A proline one residue from the C-terminus, flanked by leucines in a greasy tail, is the most distinctive feature of this site. The target is an HTH domain-containing protein from Providencia, possibly a single domain of it, and the binder is an antibody Fv. Every structure and binding outcome here comes from computational prediction, not measurement.

Target: MLPTNRKYDRMAMRLSALITRLMAGESLVLSCLAQEFNVSERTLQRDLRERLAYLGVEGRQGCYRLPINTLKAYRDKKMFLPL

Starting design: VH: QVQLQQSGAELVRPGTSVKISCKASGYTLTNLKIGWVKQRPGHGLEWIGDIRLKSGSANYNEKFKGKATLTADTSSSTAYMQLSSLTSEDSAVYFCATTENKELYWGQGTTLTVSS VL: DIQMTQSSSSFSVSLGDRTTITCKASEDIQDFLAWFQQKPGNAPRLLISGASTLRTGVPSRFSGSGSGKDYTLSITSLQTEDVATYYCQQHAYKPWTFGGGTKLEIK

Predicted structure:
């Protein structure tokens, strides 16, 4: 079994998941994501506001999403689903 | 296509607990998200929370913390909602719902009647 | 929490007429607004999401409009199968919240 850099693999997978969910129009809750990914909320805030700053995510009370106009620029508007 | 099958109607006494199930089939997502909605006559619709089947990660509406507990069994593709310390205010129809491939899918609803 | 208000609890409308249902949010929800139709004994049916995006299989007589805090569901040429209760829901920020519903009836 070859050794791998598990820290960078975990971060790459986490950032990929965040991008995928944001691009699907999801509203991300930091406390839930922190538990899911076993990282601090501060780490997730850094992910969203620094590492993924180019996406222009908007936040309200620990909840983050892409603005509707950003989603329309990247995605089929039929992907914007409630619940 | 995705199908959500909920457990049957429940008639229970105040002060007890109940566990409602929502079994998902026909989905392709690895970490499907199941949402829960309460509908009580005259009170419209309320979002309770959601849970991801694979990770068990849950989000709760603050109004339902302490009342509802969401769990998931990945091997059976089933989400559960336990309602505790039941009162007449908990009598309602409870729906589960999910999204996949640009579509929203609903369970058939589970009627809970809390009666002395 | 973002409060969603549907000011009318019910309307009586004639077949073939145009009607509108309004929904007001307590905060700007940036067009993240869904409309649901529900008939007794059934789960809600998603008609429109993103304020104006008509869902698959929903008749074109349904349309949605609005922005910011103020949104409208429009039904042209009302049919008997449109008798239902209509709910709005914001899907901008959790917790998701619904309007109180508007029941359409036929005169």
């Amino acid at each position: 079994m070859l050794p791998t850099n598990r820290k960078y693999d975990r971060m790459a997978m986490r950032l990929s998941a965040l991008i995928t969910r944001l691009m699907a129009g999801e509203s991300l809750v930091l406390s839930c994501l922190a538990q899911e990914f076993n990282v601090s909320e501060r780490t997730l805030q850094r992910d969203l506001r620094e590492r993924l700053a180019y996406l222009g995510v908007e936040g309200r009370q620990g909840c983050y999403r892409l603005p509707i106009n950003t989603l329309k620029a990247y995605r089929d508007k039929k992907m914007f689903l409630p619940l | 296509q995705v199908q959500l099958q909920q457990s049957g109607a429940e008639l229970v006494r105040p002060g007890t607990s109940v566990k409602i199930s929502c079994k998902a089939s026909g989905y392709t997502l690895t970490n499907l998200k199941i949402g829960w909605v309460k509908q009580r006559p005259g009170h419209g619709l309320e979002w309770i929370g959601d849970i991801r089947l694979k990770s068990g990660s849950a989000n709760y509406n603050e109004k339902f913390k302490g009342k509802a507990t969401l769990t998931a069994d990945t091997s059976s593709s089933t989400a559960y909602m336990q309602l505790s310390s039941l009162t007449s205010e908990d009598s309602a129809v409870y729906f589960c719902a999910t999204t996949e491939n640009k579509e929203l899918y609903w369970g058939q609803g589970t009627t809970l009647t809390v009666s002395s | 929490d973002i409060q969603m208000t549907q000011s009318s609890s019910s309307f009586s409308v004639s077949l073939g007429d145009r009607t509108t249902i309004t929904c007001k949010a307590s905060e700007d929800i940036q067009d993240f607004l869904a409309w649901f139709q529900q008939k007794p004994g059934n789960a809600p049916r998603l008609l429109i999401s993103g304020a104006s995006t008509l869902r698959t299989g929903v008749p074109s007589r349904f349309s949605g409009s609005g922005s910011g805090k103020d949104y409208t569901l429009s039904i042209t040429s009302l049919q008997t199968e449109d008798v239902a209760t209509y709910y709005c829901q914001q899907h901008a920020y959790k917790p998701w919240t619904f309007g109180g519903g508007t029941k359409l009836e036929i005169k």

HC and LC mark the binder's heavy and light chains, each numbered sequentially rather than by an antibody scheme. Residues without a chain label are the target's. The starting design is the current lead until a variant beats it.

Trial 1 pairs LC A34V with LC K94I. LC A34, in CDR-L1, rests against the target's tail proline, P82, and LC K94, in CDR-L3, lies on V29. I'd call the pair a predicted loser for binding. The variant has no reliable pose, so new contacts cannot be read. Valine may crowd the proline, or the lysine may be missed, but the effects are not separable.

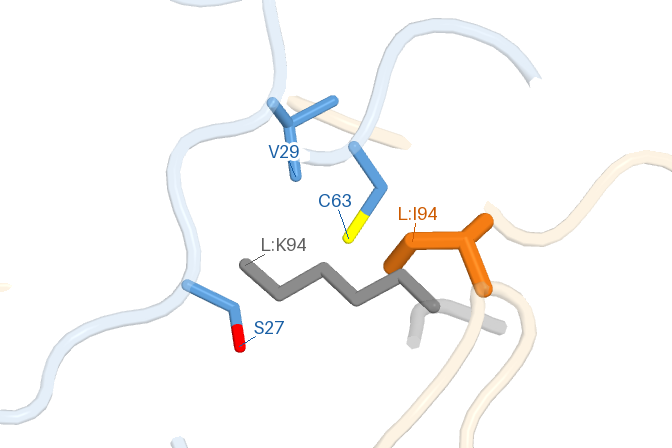
LC K94I near target S27, V29 and C63, with the old side chain gray, the new one orange and target residues blue. Here and below, any dashes link polar atoms that lie close in one sampled model; some don't hold up in repeat predictions, and the text doesn't count them.

Trial 2 combines HC K102D, LC T53Y and LC H91V. HC K102, in CDR-H3, forms a salt bridge with D76 and touches K78 and M79. LC T53, in CDR-L2, meets K77 and K78. LC H91, in CDR-L3, lies against F80, L81 and P82, and its backbone hydrogen-bonds to R65. With these in place, the binder is predicted to fall far short of the current lead. Its placement is uncertain. Losing the histidine's broad contact with the tail is one plausible cause, though no change is tested alone here.

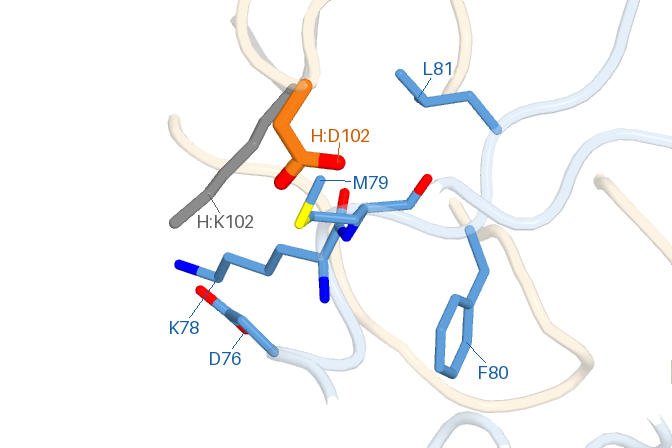
HC K102D, overlaid on the earlier design's pose, with target D76, K78, M79, F80 and L81.

Trial 3 is LC S49D, at a framework serine that hydrogen-bonds to the backbone of F80. The variant's modelled engagement with the target fades sharply, and no dependable pose emerges. Although the target is rich in basic residues nearby, this spot probably suits a small neutral hydroxyl. A carboxylate is costly to bury and cannot donate a hydrogen bond.

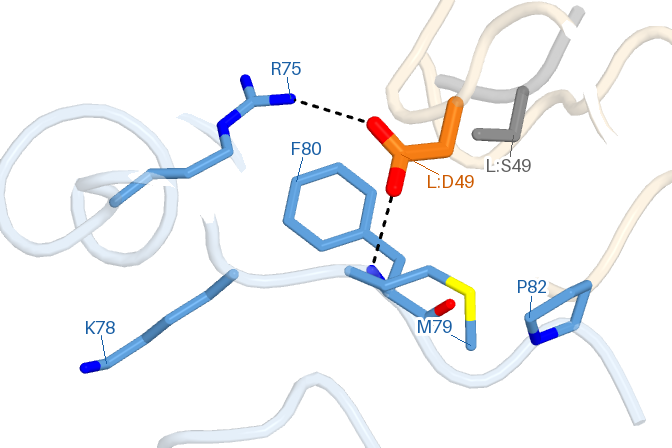
LC S49D beside target R75, K78, M79, F80 and P82.

Trial 4 is LC Y93K. This CDR-L3 tyrosine lies across R60, C63 and R65 on the target's strands. If I had to sum up the prediction in a word, it'd be worse. The model cannot place the variant with confidence. Lysine gives up a flat ring and brings positive charge toward the arginines, and either could be responsible.

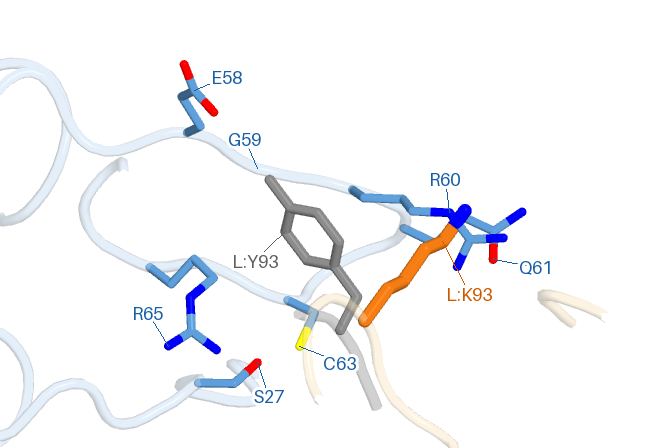
LC Y93K, overlaid on the earlier design's pose, with target S27, E58, G59, R60, Q61, C63 and R65.

Trial 5 is LC A92Y, in CDR-L3, where the alanine's backbone hydrogen-bonds to S27 and R65. Quick pass on the prediction: it seems binding-neutral. The tyrosine keeps the backbone bond to R65, leans on that residue and hydrogen-bonds to E58. The S27 bond goes, as do the LC Q30 bond to E58 and the contacts of LC I2 with R60 and LC H91 with L81. Gains and losses appear to cancel, and the starting design remains the current lead.

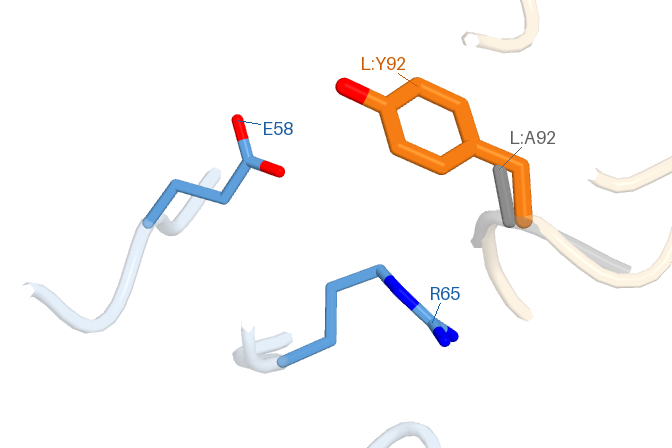
LC A92Y with target E58 and R65.

Trial 6 pairs HC R52G with LC R55L. HC R52, in CDR-H2, forms a salt bridge with E26 while sitting near the like-charged R21. LC R55, in CDR-L2, touches K78 and hydrogen-bonds to its backbone. The resulting binder is predicted to be looser than the current lead, and its pose is unresolved. Any relief from removing positive charges near a basic target seems outweighed, perhaps by the loss of the E26 bridge.

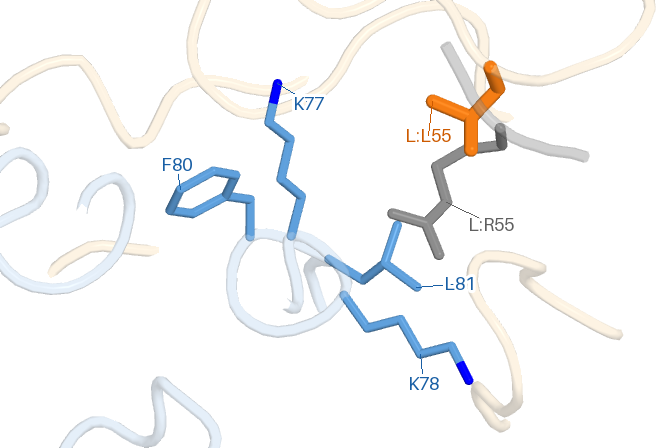
LC R55L near target K77, K78, F80 and L81.

Trial 7 combines LC T53Y, LC R55Q and LC A92S. In the current lead, the threonine touches K77 and K78, the arginine holds K78, and the alanine's backbone bonds to S27 and R65. I'd call this set a predicted winner, and all three changes carry forward.

LC Y53 spreads over K72, K77 and F80, while LC Q55 only grazes K78. LC S92 keeps the backbone bond to R65 and adds one from its hydroxyl, though the S27 bond goes. Elsewhere, LC D31 gains a salt bridge with K72, and hydrogen bonds form from HC S55 to E36 and LC T56 to K78. LC Q30 loses its bond to E58, and LC H91 loses its bond to R65 and its contact with L81. Wider aromatic packing, less positive charge and a firmer hold on R65 could each contribute.

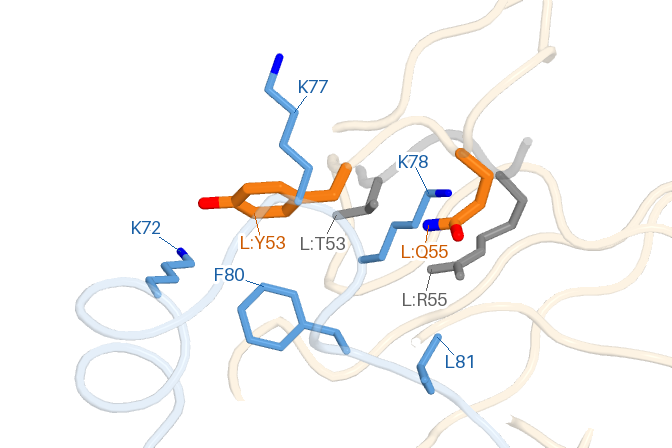
LC T53Y and LC R55Q with target K72, K77, K78, F80 and L81.

Trial 8 is LC S92A, which restores alanine where serine holds R65 through both backbone and side chain. With alanine back in place, the binder is predicted to underperform the current lead by a wide margin. Only the backbone bond survives at this position. LC Y93 gains a hydrogen bond to R65 but slips off G59 and C63, and LC K94 loses a backbone bond to S27. The hydroxyl thus seems important in this background, probably because it helps seat CDR-L3.

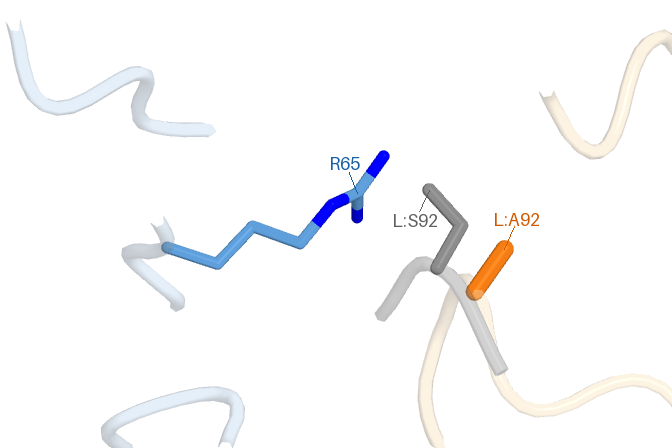
LC S92A beside target R65.

Trial 9 is LC Y93L, replacing the ring that now covers G59, R60, C63 and R65. The variant's predicted engagement falls steeply, leaving no trustworthy pose. Leucine is uncharged, so repulsion cannot be the whole explanation at this position. Both it and lysine lack the aromatic face that likely suits the flat guanidinium groups of arginines.

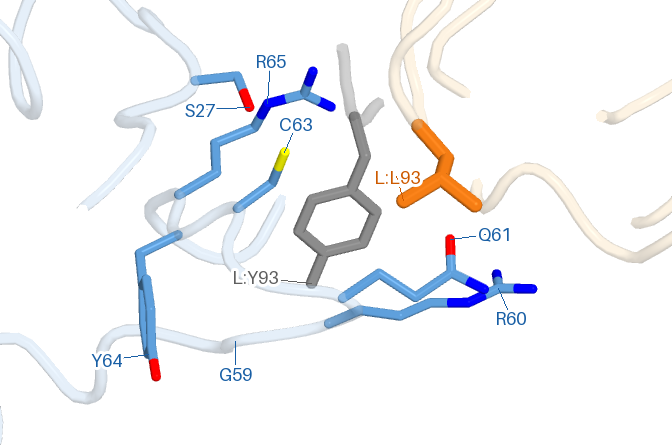
LC Y93L with target S27, G59, R60, Q61, C63, Y64 and R65.

Trial 10 is HC R52L. The arginine bridges to E26 and rests against R21 despite their shared charge. Summed up briefly, the prediction is much worse. No convincing complex is modelled. With this change isolated, the likely reading is that the E26 bridge is worth more than any repulsion from R21 costs.

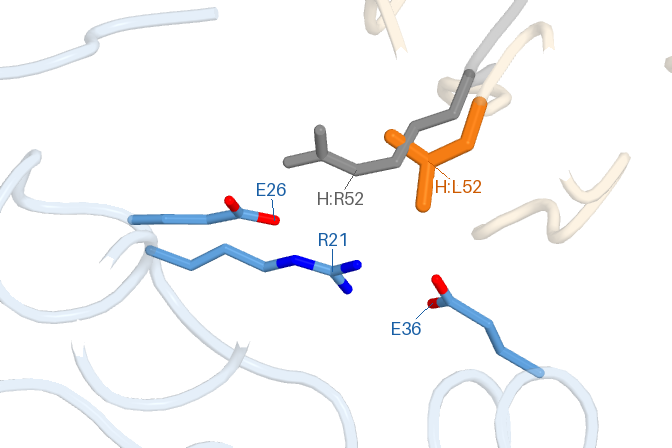
HC R52L near target R21, E26 and E36.

Trial 11 is LC A34G, removing the methyl group that touches P82. Quick pass: the computed binding seems unchanged, and the alanine stays. Glycine makes no lasting contact with the target, so the methyl appears dispensable. Whether a larger residue fits remains open, since valine is tested only in a pair.

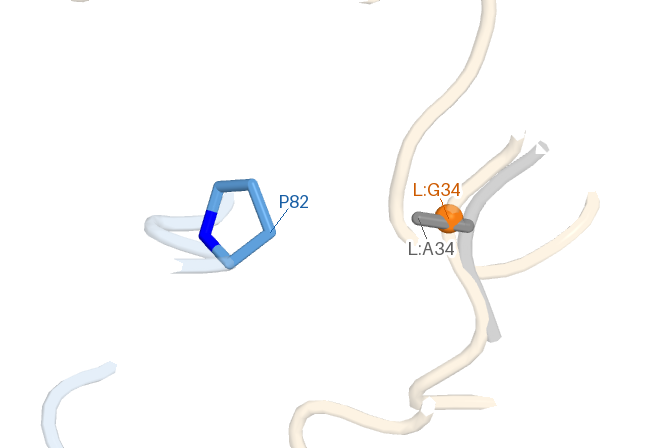
LC A34G beside target P82.

Trial 12 pairs HC R52K with LC Y93I, replacing the arginine at E26 and R21 and the tyrosine over G59, R60, C63 and R65. This binder is predicted to be far looser than the current lead, with no settled pose. Isoleucine again removes the ring, which could explain the drop by itself. The trial therefore cannot show whether lysine can stand in for HC R52.

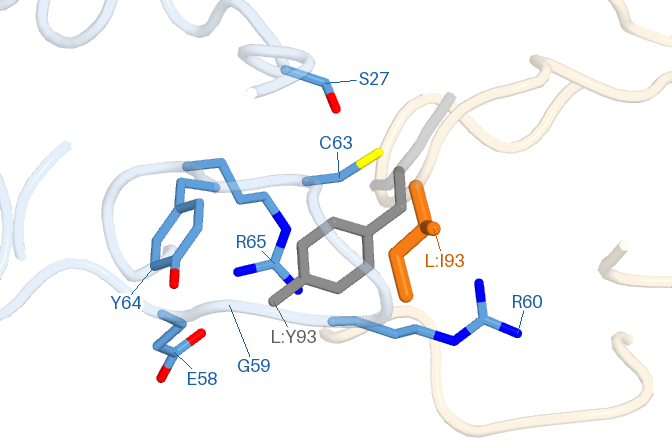
LC Y93I, overlaid on the earlier design's pose, with target S27, E58, G59, R60, C63, Y64 and R65.

Trial 13 is HC K102D alone. The lysine bridges to D76 and touches K78, but it also sits close to the positive R75. I'd call this change a winner for predicted binding, and it joins the current lead. Aspartate gives up D76, forms a salt bridge with R75 and still touches K78. Swapping salt bridges while removing a repulsion probably suits this mostly basic stretch. Since HC K102D and LC T53Y both now appear in improved designs, suspicion for trial 2 falls on LC H91V, although the backgrounds differ.

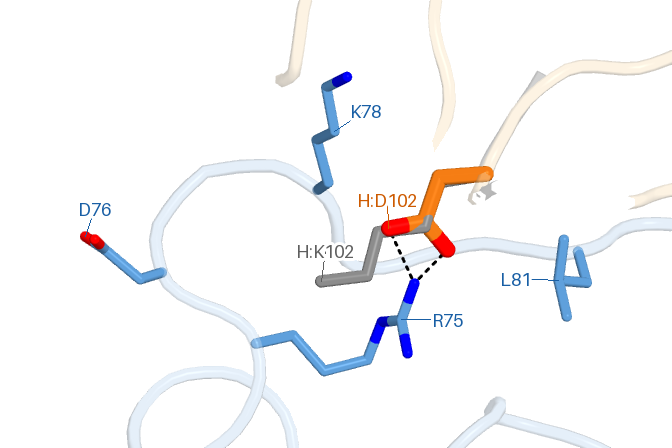
HC K102D with target R75, D76, K78 and L81.

Trial 14 pairs LC Q30T with LC W96I. The CDR-L1 glutamine only brushes E58, R65 and I68. The CDR-L3 tryptophan contacts S27, P82 and L83 and hydrogen-bonds to the P82 backbone. With both changes in place, the binder is predicted to outbind the current lead, and both carry forward.

LC T30 hydrogen-bonds to R65 and sits against I68, while LC I96 keeps only the L83 contact. LC K94 trades packing on S27 for a salt bridge with E26. HC K33 also meets E26, as, less favorably, does the like-charged HC D50. Threonine may fit its spot better, and the smaller isoleucine may let the E26 loop settle closer, but neither can be credited alone.

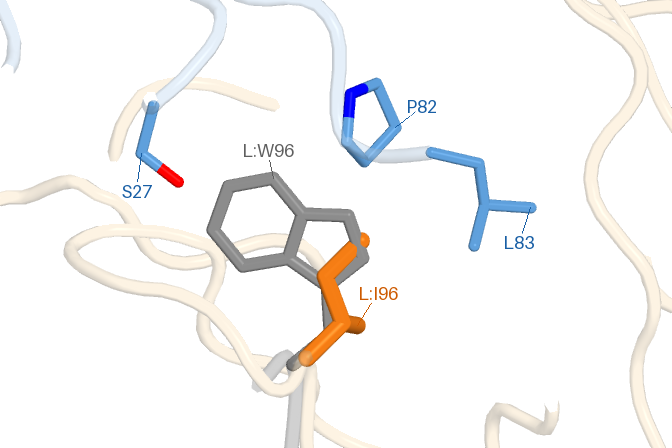
LC W96I with target S27, P82 and L83.

Trial 15 is LC Q55Y, at a glutamine that by now has no stable contact with the target. The variant's predicted engagement holds steady, so glutamine stays. Tyrosine reaches M79, but that contact, perhaps too peripheral, brings no evident benefit.

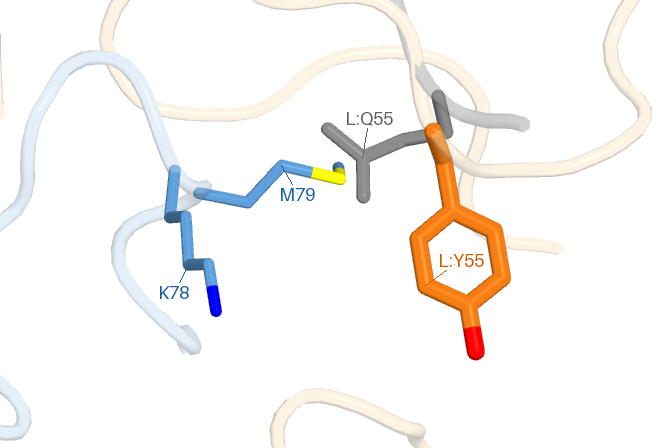
LC Q55Y near target K78 and M79.

The best design overall comes from trial 14 and carries HC K102D with LC Q30T, T53Y, R55Q, A92S and W96I on the light chain. It is predicted to bind far better than the start, with a confidently modelled interface.

Final design: VH: QVQLQQSGAELVRPGTSVKISCKASGYTLTNLKIGWVKQRPGHGLEWIGDIRLKSGSANYNEKFKGKATLTADTSSSTAYMQLSSLTSEDSAVYFCATTENDELYWGQGTTLTVSS VL: DIQMTQSSSSFSVSLGDRTTITCKASEDITDFLAWFQQKPGNAPRLLISGASYLQTGVPSRFSGSGSGKDYTLSITSLQTEDVATYYCQQHSYKPITFGGGTKLEIK

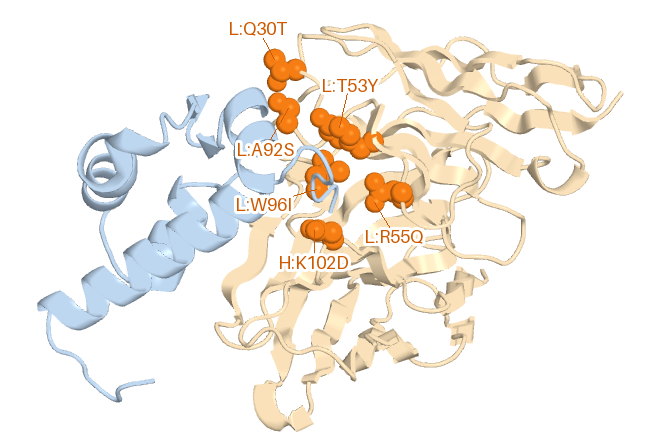
The whole final complex, with the target pale blue, the binder pale orange and side chains that differ from the start as orange spheres.

The predictions favor a binder that encloses the target's F80–L83 tail in largely uncharged side chains. LC F36, LC L46, LC Q89 and LC H91 surround P82, while HC L104, HC W106 and LC I96 meet L83, and LC Y53 covers F80. On the strands, they favor an aromatic ring at LC 93 and a small hydroxyl at LC 92 for R65, which LC T30 also bonds in the final model. Charges do best when matched locally, with arginine at HC 52 for E26 and aspartate at HC 102 for R75.

The predictions argue against aspartate at LC 49, nonaromatic replacements for LC Y93 and stripping the charge from HC R52. Replacing LC H91 is suspect, though never tested alone. Adding a tyrosine simply to gain contact, as at LC 55 or LC 92, brings no predicted advantage.